The target is a looped-hinge helix DNA binding domain-containing protein of the AbrB family, from Bacillaceae.

Target sequence: MEQYKCKELNKSGIVILPKKWRDRFALKPGNLVDLEYDNSAIVIKKHMHETKNNSRVINEEGSVLLPMELRNLMGLTPQDEFCLYIDEDNERFIVKAN

Starting binder: SQEQKDILKDYISLMEDLIENYQDVRDDYLEEAKASGNNDQAEIQAKLQKILQDGQRAAFNLYLSFLEAMAQQ

Computed backbone of the complex, before any changes:
Amino acid sequence: MEQYKCKELNKSGIVILPKKWRDRFALKPGNLVDLEYDNSAIVIKKHMHETKNNSRVINEEGSVLLPMELRNLMGLTPQDEFCLYIDEDNERFIVKAN
Amino acid sequence: SQEQKDILKDYISLMEDLIENYQDVRDDYLEEAKASGNNDQAEIQAKLQKILQDGQRAAFNLYLSFLEAMAQQ
Repeated sequence: MEQYKCKELNKSGIVILPKKWRDRFALKPGNLVDLEYDNSAIVIKKHMHETKNNSRVINEEGSVLLPMELRNLMGLTPQDEFCLYIDEDNERFIVKAN
Repeated sequence: SQEQKDILKDYISLMEDLIENYQDVRDDYLEEAKASGNNDQAEIQAKLQKILQDGQRAAFNLYLSFLEAMAQQ
């Protein structure tokens, strides 16, 4: 698992997924991703065909909204720092508070 | 206003991320081409142009989202 980048959370709660890894994971604008809270992190992965509360659309510029529910579970608010990780073996992104 | 300053700050931050994303894609392609021994300069330039065009389209969409956010103030 590789750390990609750390930055402050935007007020909007939107993060851009790295293009290189979106392409490798076959995640395109308009697709859904599933977001879940696991082990004090937000896990972002390809949408599975099942009913879930936390699915979001990848925007045209490759961004996704981190759901407020999951940010609250992490205690992550605007101006807090987070780090994005690439879990290549499992084809997913991981967001952790820094 | 403070709302407009926040929207601008978010836009700048997202645009920096987007630019870095496409620079990474370009750099990875150039590294792959070098490693594979690809010396077809016309092919390399066409691919670089496509990466640039894709990045420009993404940047334009982000700019439109910024304009929409500002208009809602």

Nothing here was measured: every structure and outcome is a computed prediction.

## Design 1: D10E/N21R/D24E

All three edits fall in the binder's first helix. D10 packs against target N10 and hydrogen-bonds to the backbone of target K11 and S12, N21 rests on target P18, and D24 hydrogen-bonds to target Y4.

This variant is predicted to bind far worse than the starting binder, which remains the reference. No reliable pose emerges, so the new contacts are unknown and no single edit can be blamed.

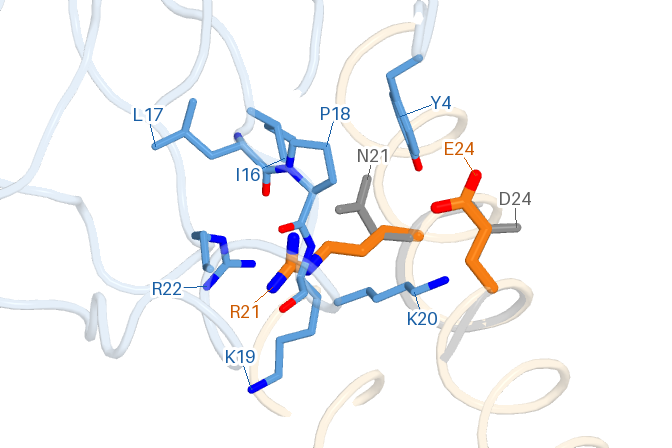
N21R and D24E overlaid on the reference pose near target Y4, P18 and R22, with old side chains gray, new ones orange and target residues blue. Throughout, dashed lines are the polar contacts of just the one model drawn; the discussion ignores those that don't recur across predictions.

## Design 2: N61L

N61, in the binder's second helix, packs against target E60. With leucine in its place, the binder is expected to hold the target more loosely.

L61 still lies against E60, and binder R57 gains a salt bridge to that same glutamate. These contacts do not explain the loss.

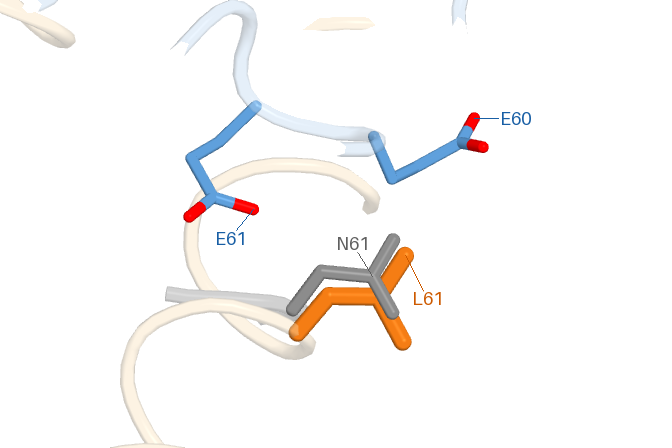
N61L beside target E60 and E61.

## Design 3: N21D

Binder N21 packs against target P18. Predicted binding improves after N21D, and this design becomes the reference.

D21 keeps that contact, packs against target K19, hydrogen-bonds to its backbone and forms a salt bridge with target R22, while binder V25 loses touch with target K20. Aspartate adds negative charge with almost no change in size, which probably suits this basic patch.

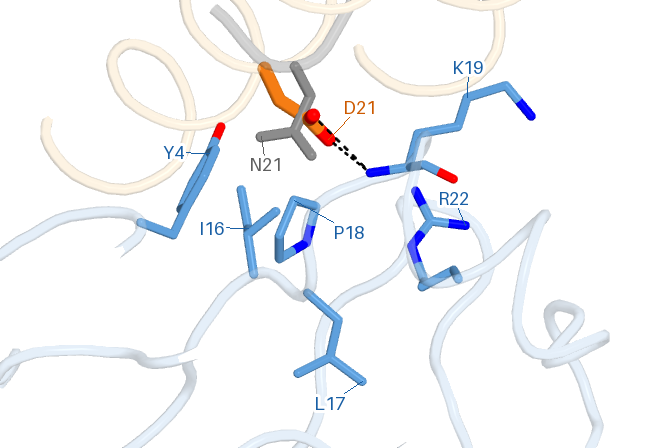
N21D with target P18, K19 and R22.

## Design 4: D24Q

Binder D24 hydrogen-bonds to target Y4. The D24Q variant probably binds about equally well in the model, and the reference stands.

Q24 finds no lasting partner, and the bridge from binder D21 to target R22 also lapses. Neither interaction seems essential, so the benefit of D21 may rest on more than that bridge.

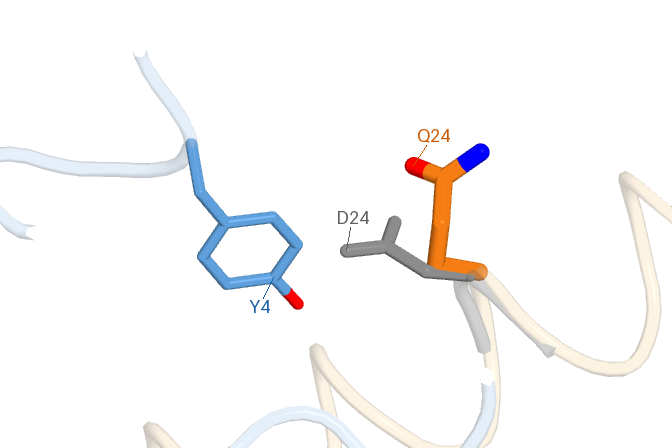
D24Q near target Y4.

## Design 5: K9R

K9, in the binder's first helix, only grazes target Q79. When K9R is modeled, the complex is essentially unaffected, and the edit is not kept.

R9 makes no consistent contact. Nearby, target K5 trades its salt bridge with binder D17 for one with D24, and binder S13 and D21 each lose a contact. Swapping like charges at the rim apparently matters little.

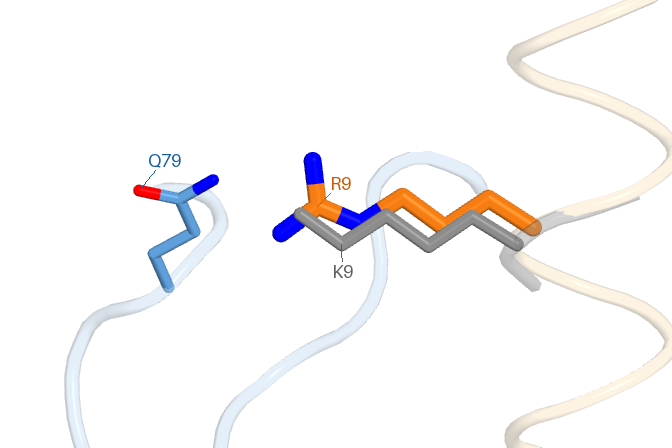
K9R near target Q79.

## Design 6: D21N/D54E/N61H

Binder D21 engages target P18, K19 and R22. In the second helix, D54 brushes target K19 and N61 packs against target E60. Modeled together, the edits appear to impair binding.

E54 gains a salt bridge to K19, and H61 stays against E60. N21 retains P18 and hydrogen-bonds to target Y4 and the L17 backbone, but gives up K19 and R22. Undoing the helpful N21D is a plausible cause, though it is not isolated here.

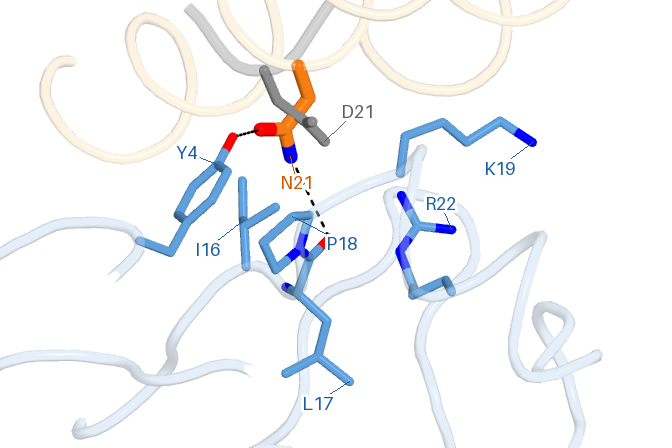
D21N with target Y4, L17, P18, K19 and R22.

## Design 7: D6Y/D10W/L62R

Binder D6 forms a salt bridge with target K11, D10 binds the target's N10–S12 loop, and L62, in the second helix, packs against target E61. The predicted result is far worse binding.

The model cannot place this binder with confidence. Two small acids facing a lysine-bearing loop have become bulky aromatics, which could cost both fit and attraction, although L62R may contribute.

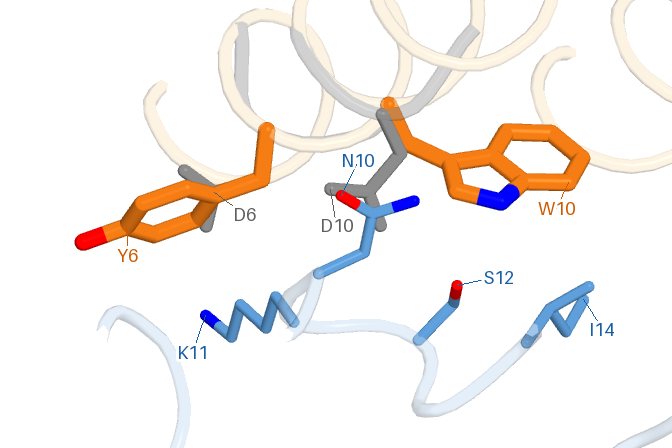
D6Y and D10W overlaid on the reference pose by target N10, K11 and S12.

## Design 8: E20D

E20, in the binder's first helix, forms a salt bridge with target K5. With E20D in place, the binder is predicted to bind as before, so the reference keeps E20.

The shorter acid makes the same bridge, probably because the flexible lysine can meet either length.

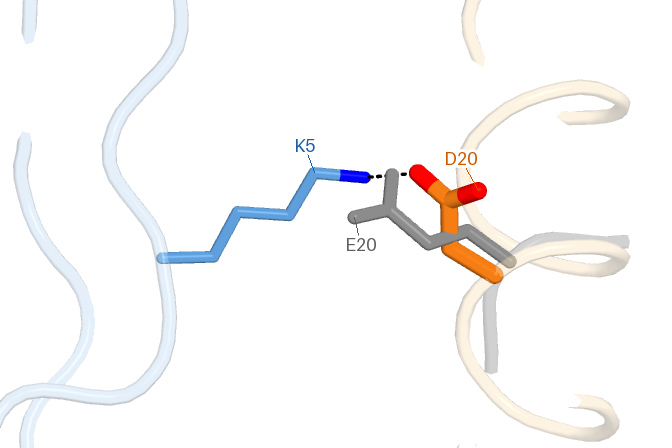
E20D beside target K5.

## Design 9: Q4E/E32K/N61Y

Binder Q4 and E32, toward opposite ends of the first helix, have no regular target partners, while N61 packs against target E60. Computed binding improves after these edits, and all three enter the reference.

Y61 packs against E60, and binder R57 gains a salt bridge to it. E4 remains unengaged, and K32 sits near the like charges of target K20 and R24. Tyrosine's broad ring may pack better, but the credit cannot be separated. The R57 bridge alone is an unlikely explanation, since it also appears with the weaker N61L.

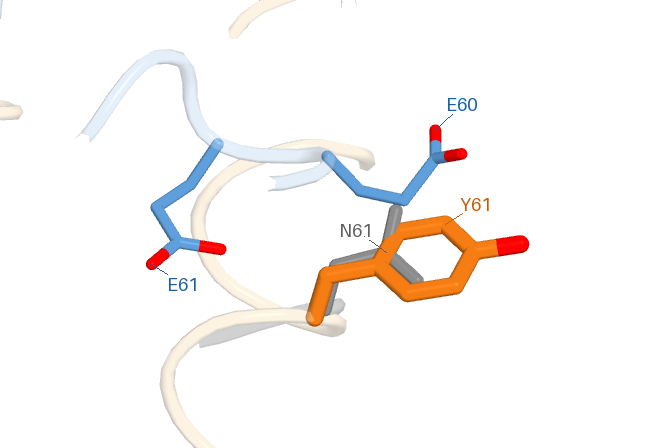
N61Y beside target E60 and E61.

## Design 10: S13Y/D17E/D28R

Along the binder's first helix, S13 hydrogen-bonds to target K7 and N10, D17 forms salt bridges with target K5 and K7, and D28 forms one with target K20. This variant probably binds far worse, according to the model.

Y13 packs against target E8 and N10 and hydrogen-bonds to the E8 backbone. E17 touches K7 but makes neither bridge. R28 reaches target E2 and W21, yet brings positive charge close to K20. The new contacts apparently fail to replace the lost acid–lysine pairs.

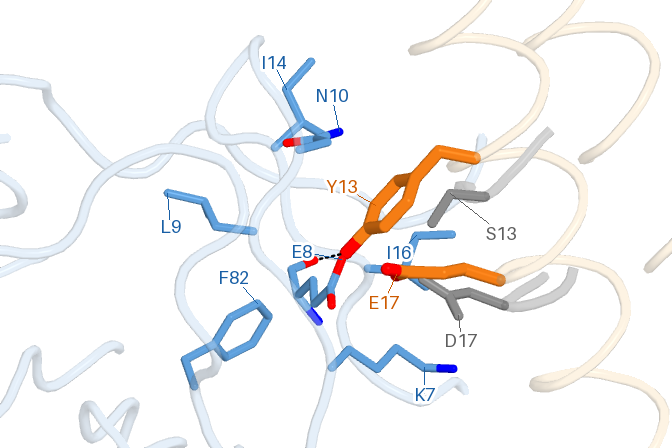
S13Y and D17E with target K7, E8 and N10.

## Design 11: S13D/Q41P/A58S

Binder S13 hydrogen-bonds to target K7 and N10. In the second helix, Q41 has no stable target contact and A58 packs against target E61. The modeled complex is about as stable with these edits, and none is kept.

D13 keeps the N10 hydrogen bond and forms a salt bridge with K7, S58 still meets E61, and P41 stays clear. Small polar side chains seem acceptable at 13 and 58, though opposing effects could be cancelling.

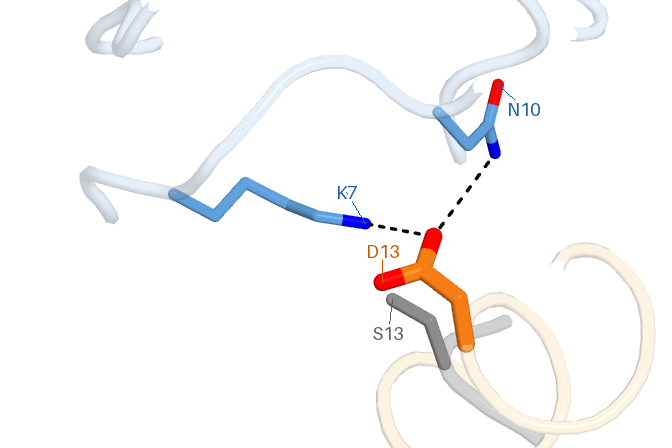
S13D with target K7 and N10.

## Design 12: D28Y

Binder D28 packs against target K20 and forms a salt bridge with it. D28Y appears to impair modeled binding severely.

No dependable pose is found. This edit stands alone, so position 28 is clearly sensitive, presumably because tyrosine removes the charge that pairs with K20 while adding bulk.

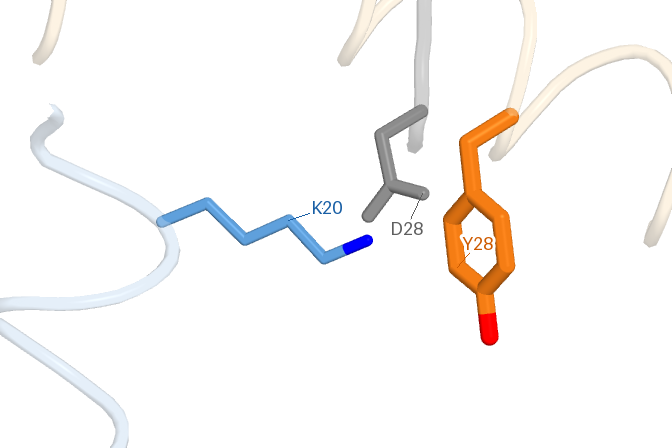
D28Y overlaid on the reference pose beside target K20.

## Design 13: L18A

L18, in the binder's first helix, packs against target I16 and E61. The prediction for L18A is weaker binding.

A18 hardly reaches I16 and no longer meets E61, while target K5 switches its salt bridge from binder D17 to D24. Alanine probably leaves a gap where leucine covered nonpolar surface.

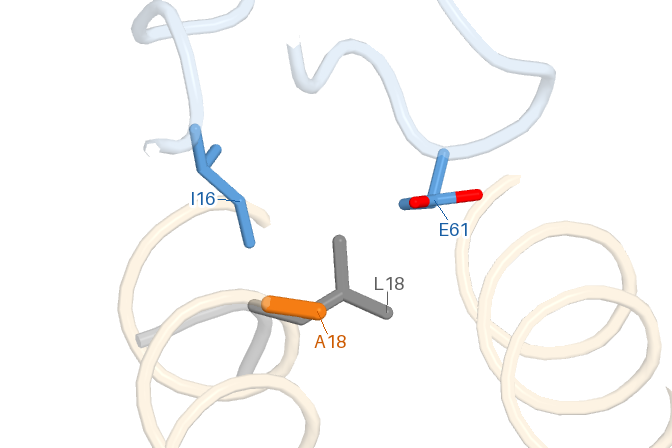
L18A with target I16 and E61.

## Design 14: S13K/L18V/A58P

Binder S13 hydrogen-bonds to target K7 and N10, L18 packs against target I16 and E61, and A58 also meets E61. With these edits, the binder is expected to bind much more loosely.

K13 trades its hydrogen bonds for a salt bridge with target E8. V18 and P58 still touch E61, but V18 misses I16, and the binder's acids rearrange around target K5 and K7. Lost packing and a proline within the second helix could both contribute.

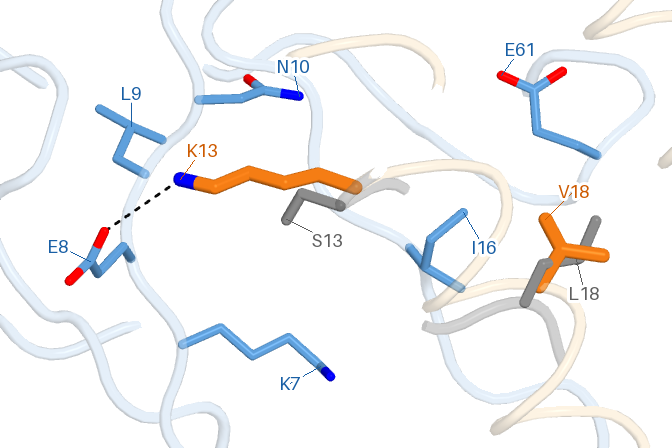
S13K and L18V with target K7, E8, N10, I16 and E61.

## Design 15: E20D/A42K/Q53K

Binder E20 pairs with target K5, while A42 and Q53, in the second helix, make no persistent target contact. Predicted binding remains comparable after the edits, and the reference is unchanged.

D20 again keeps the salt bridge, and neither new lysine engages the target. Positive charge seems tolerated away from the interface.

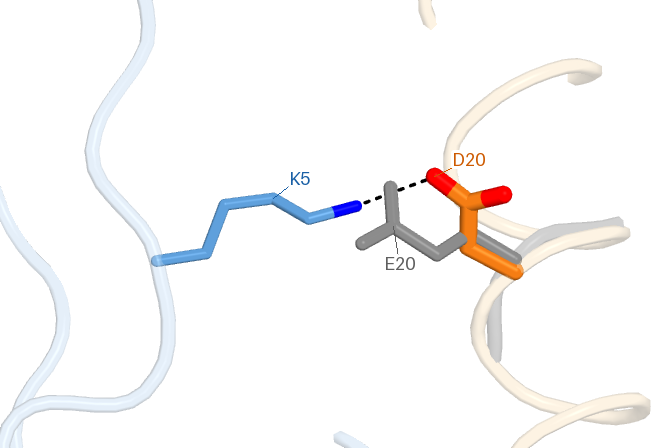
E20D next to target K5.

## Design 16: D10R/D24E/D28L

Binder D10 holds the target's N10–S12 loop, D24 hydrogen-bonds to target Y4, and D28 pairs with target K20. This variant probably binds far worse, as modeled.

Its placement is too uncertain to assign contacts. Reversing the charge beside target K11 and removing the acid beside K20 are both plausible causes, the latter in line with D28Y.

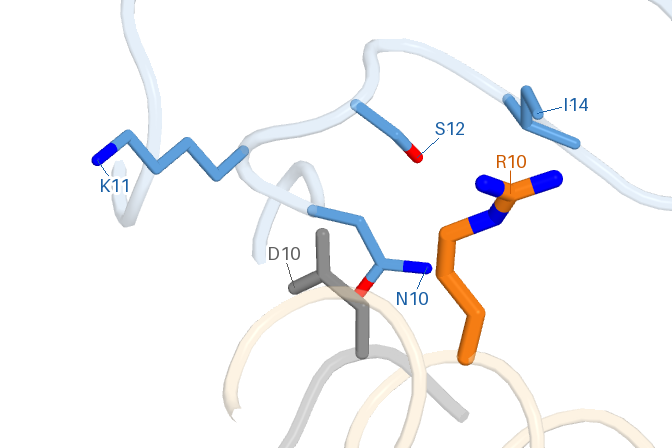
D10R overlaid on the reference pose by target N10, K11 and S12.

## Design 17: D21P

Binder D21 packs against target P18 and K19, hydrogen-bonds to the K19 backbone and pairs with target R22. When D21P is modeled, the complex is strongly destabilized.

P21 preserves the packing but neither polar interaction. Binder D10 also loses part of its hold on the loop, and D24 releases target Y4. Proline lacks the carboxylate and may distort the first helix, which would account for these more distant losses.

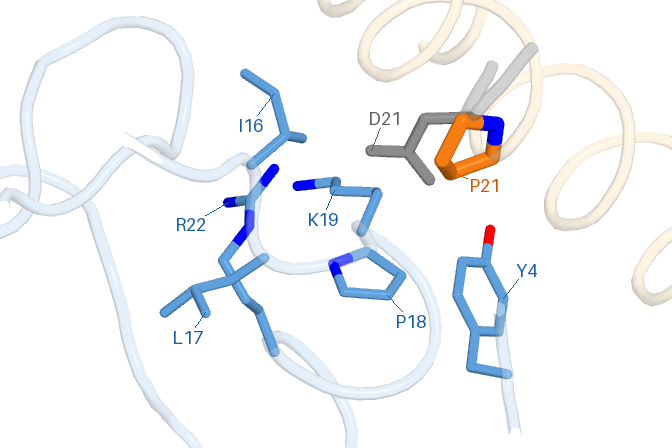
D21P with target P18, K19 and R22.

## Design 18: D10Y

Binder D10 packs against target N10 and K11 and hydrogen-bonds to the backbone of target K11 and S12. D10Y appears to impair predicted binding severely.

The model settles on no credible pose. A short carboxylate is well suited to accepting hydrogen bonds from a loop's backbone amides, and glutamate, tryptophan and arginine here also accompany large losses. Both size and charge may matter, although only tyrosine is tested alone.

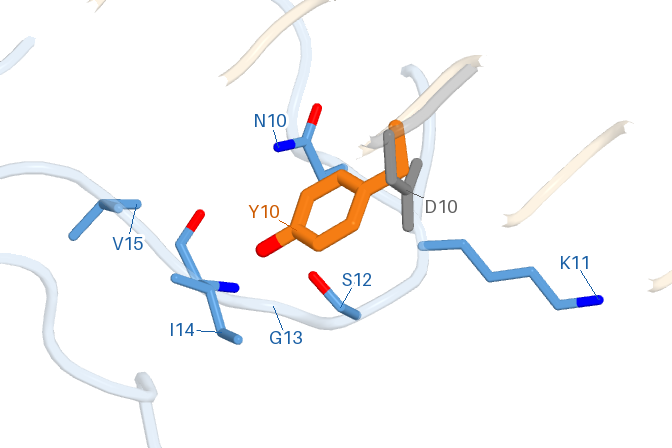
D10Y overlaid on the reference pose by target N10, K11, S12 and I14.

## Design 19: D6S/D17N/D28G

Binder D6 forms a salt bridge with target K11, D17 with target K5 and K7, and D28 with target K20. The variant is predicted to bind far worse.

The binder shifts position: S6 and G28 have no lasting partners, N17 only skims target R56, and binder S13, L18 and D21 lose contacts too. Together, the three acids probably keep the helix aligned with the target's lysines.

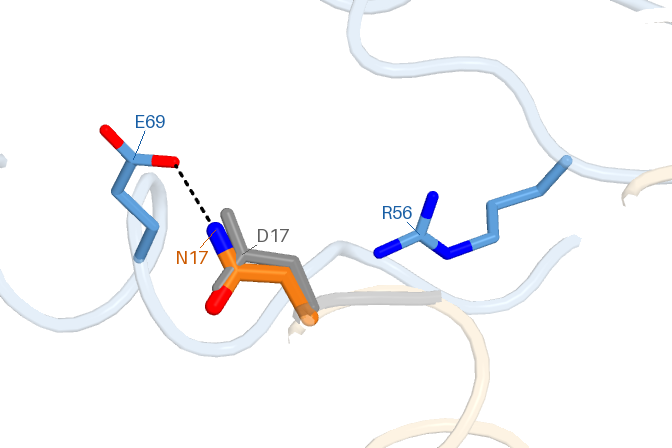
D17N near target R56 and E69, with the reference binder overlaid on the variant's pose.

## What the predictions favor

The best overall is design 9, which carries Q4E/N21D/E32K/N61Y. It has a confidently modeled interface and is predicted to bind far better than the starting binder.

Final binder: SQEEKDILKDYISLMEDLIEDYQDVRDDYLEKAKASGNNDQAEIQAKLQKILQDGQRAAFYLYLSFLEAMAQQ

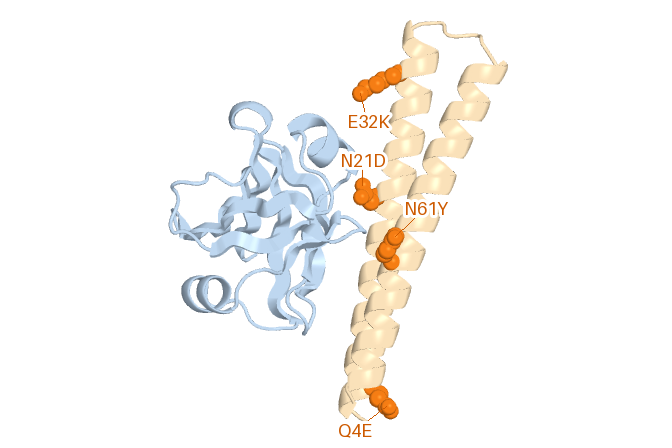
The final complex, with the target pale blue, the binder pale orange and side chains that differ from the start as orange spheres.

The predictions favor an acidic first helix laid along the target's basic residues. Single edits support aspartate at binder position 10 for the N10–S12 loop, at 21 for the K19 backbone and R22, and at 28 for K20. Binder D6 and D17 pair with further target lysines, though their importance rests on combined edits. Either acid serves at 20, while 9 and 24 accept the conservative swaps tried alone.

Between the charges, the models favor leucine at binder position 18, covering target I16 beside binder L14, and a small polar residue at 13. The second helix meets target E60 and E61 through R57, A58, Y61 and L62. Tyrosine at 61 belongs to the best combination without being proven alone, whereas leucine there is disfavored.

The changes to avoid are bulky or positive replacements for the key aspartates, neutralizing several of them at once, shortening L18, and proline in the contacting stretch of a helix.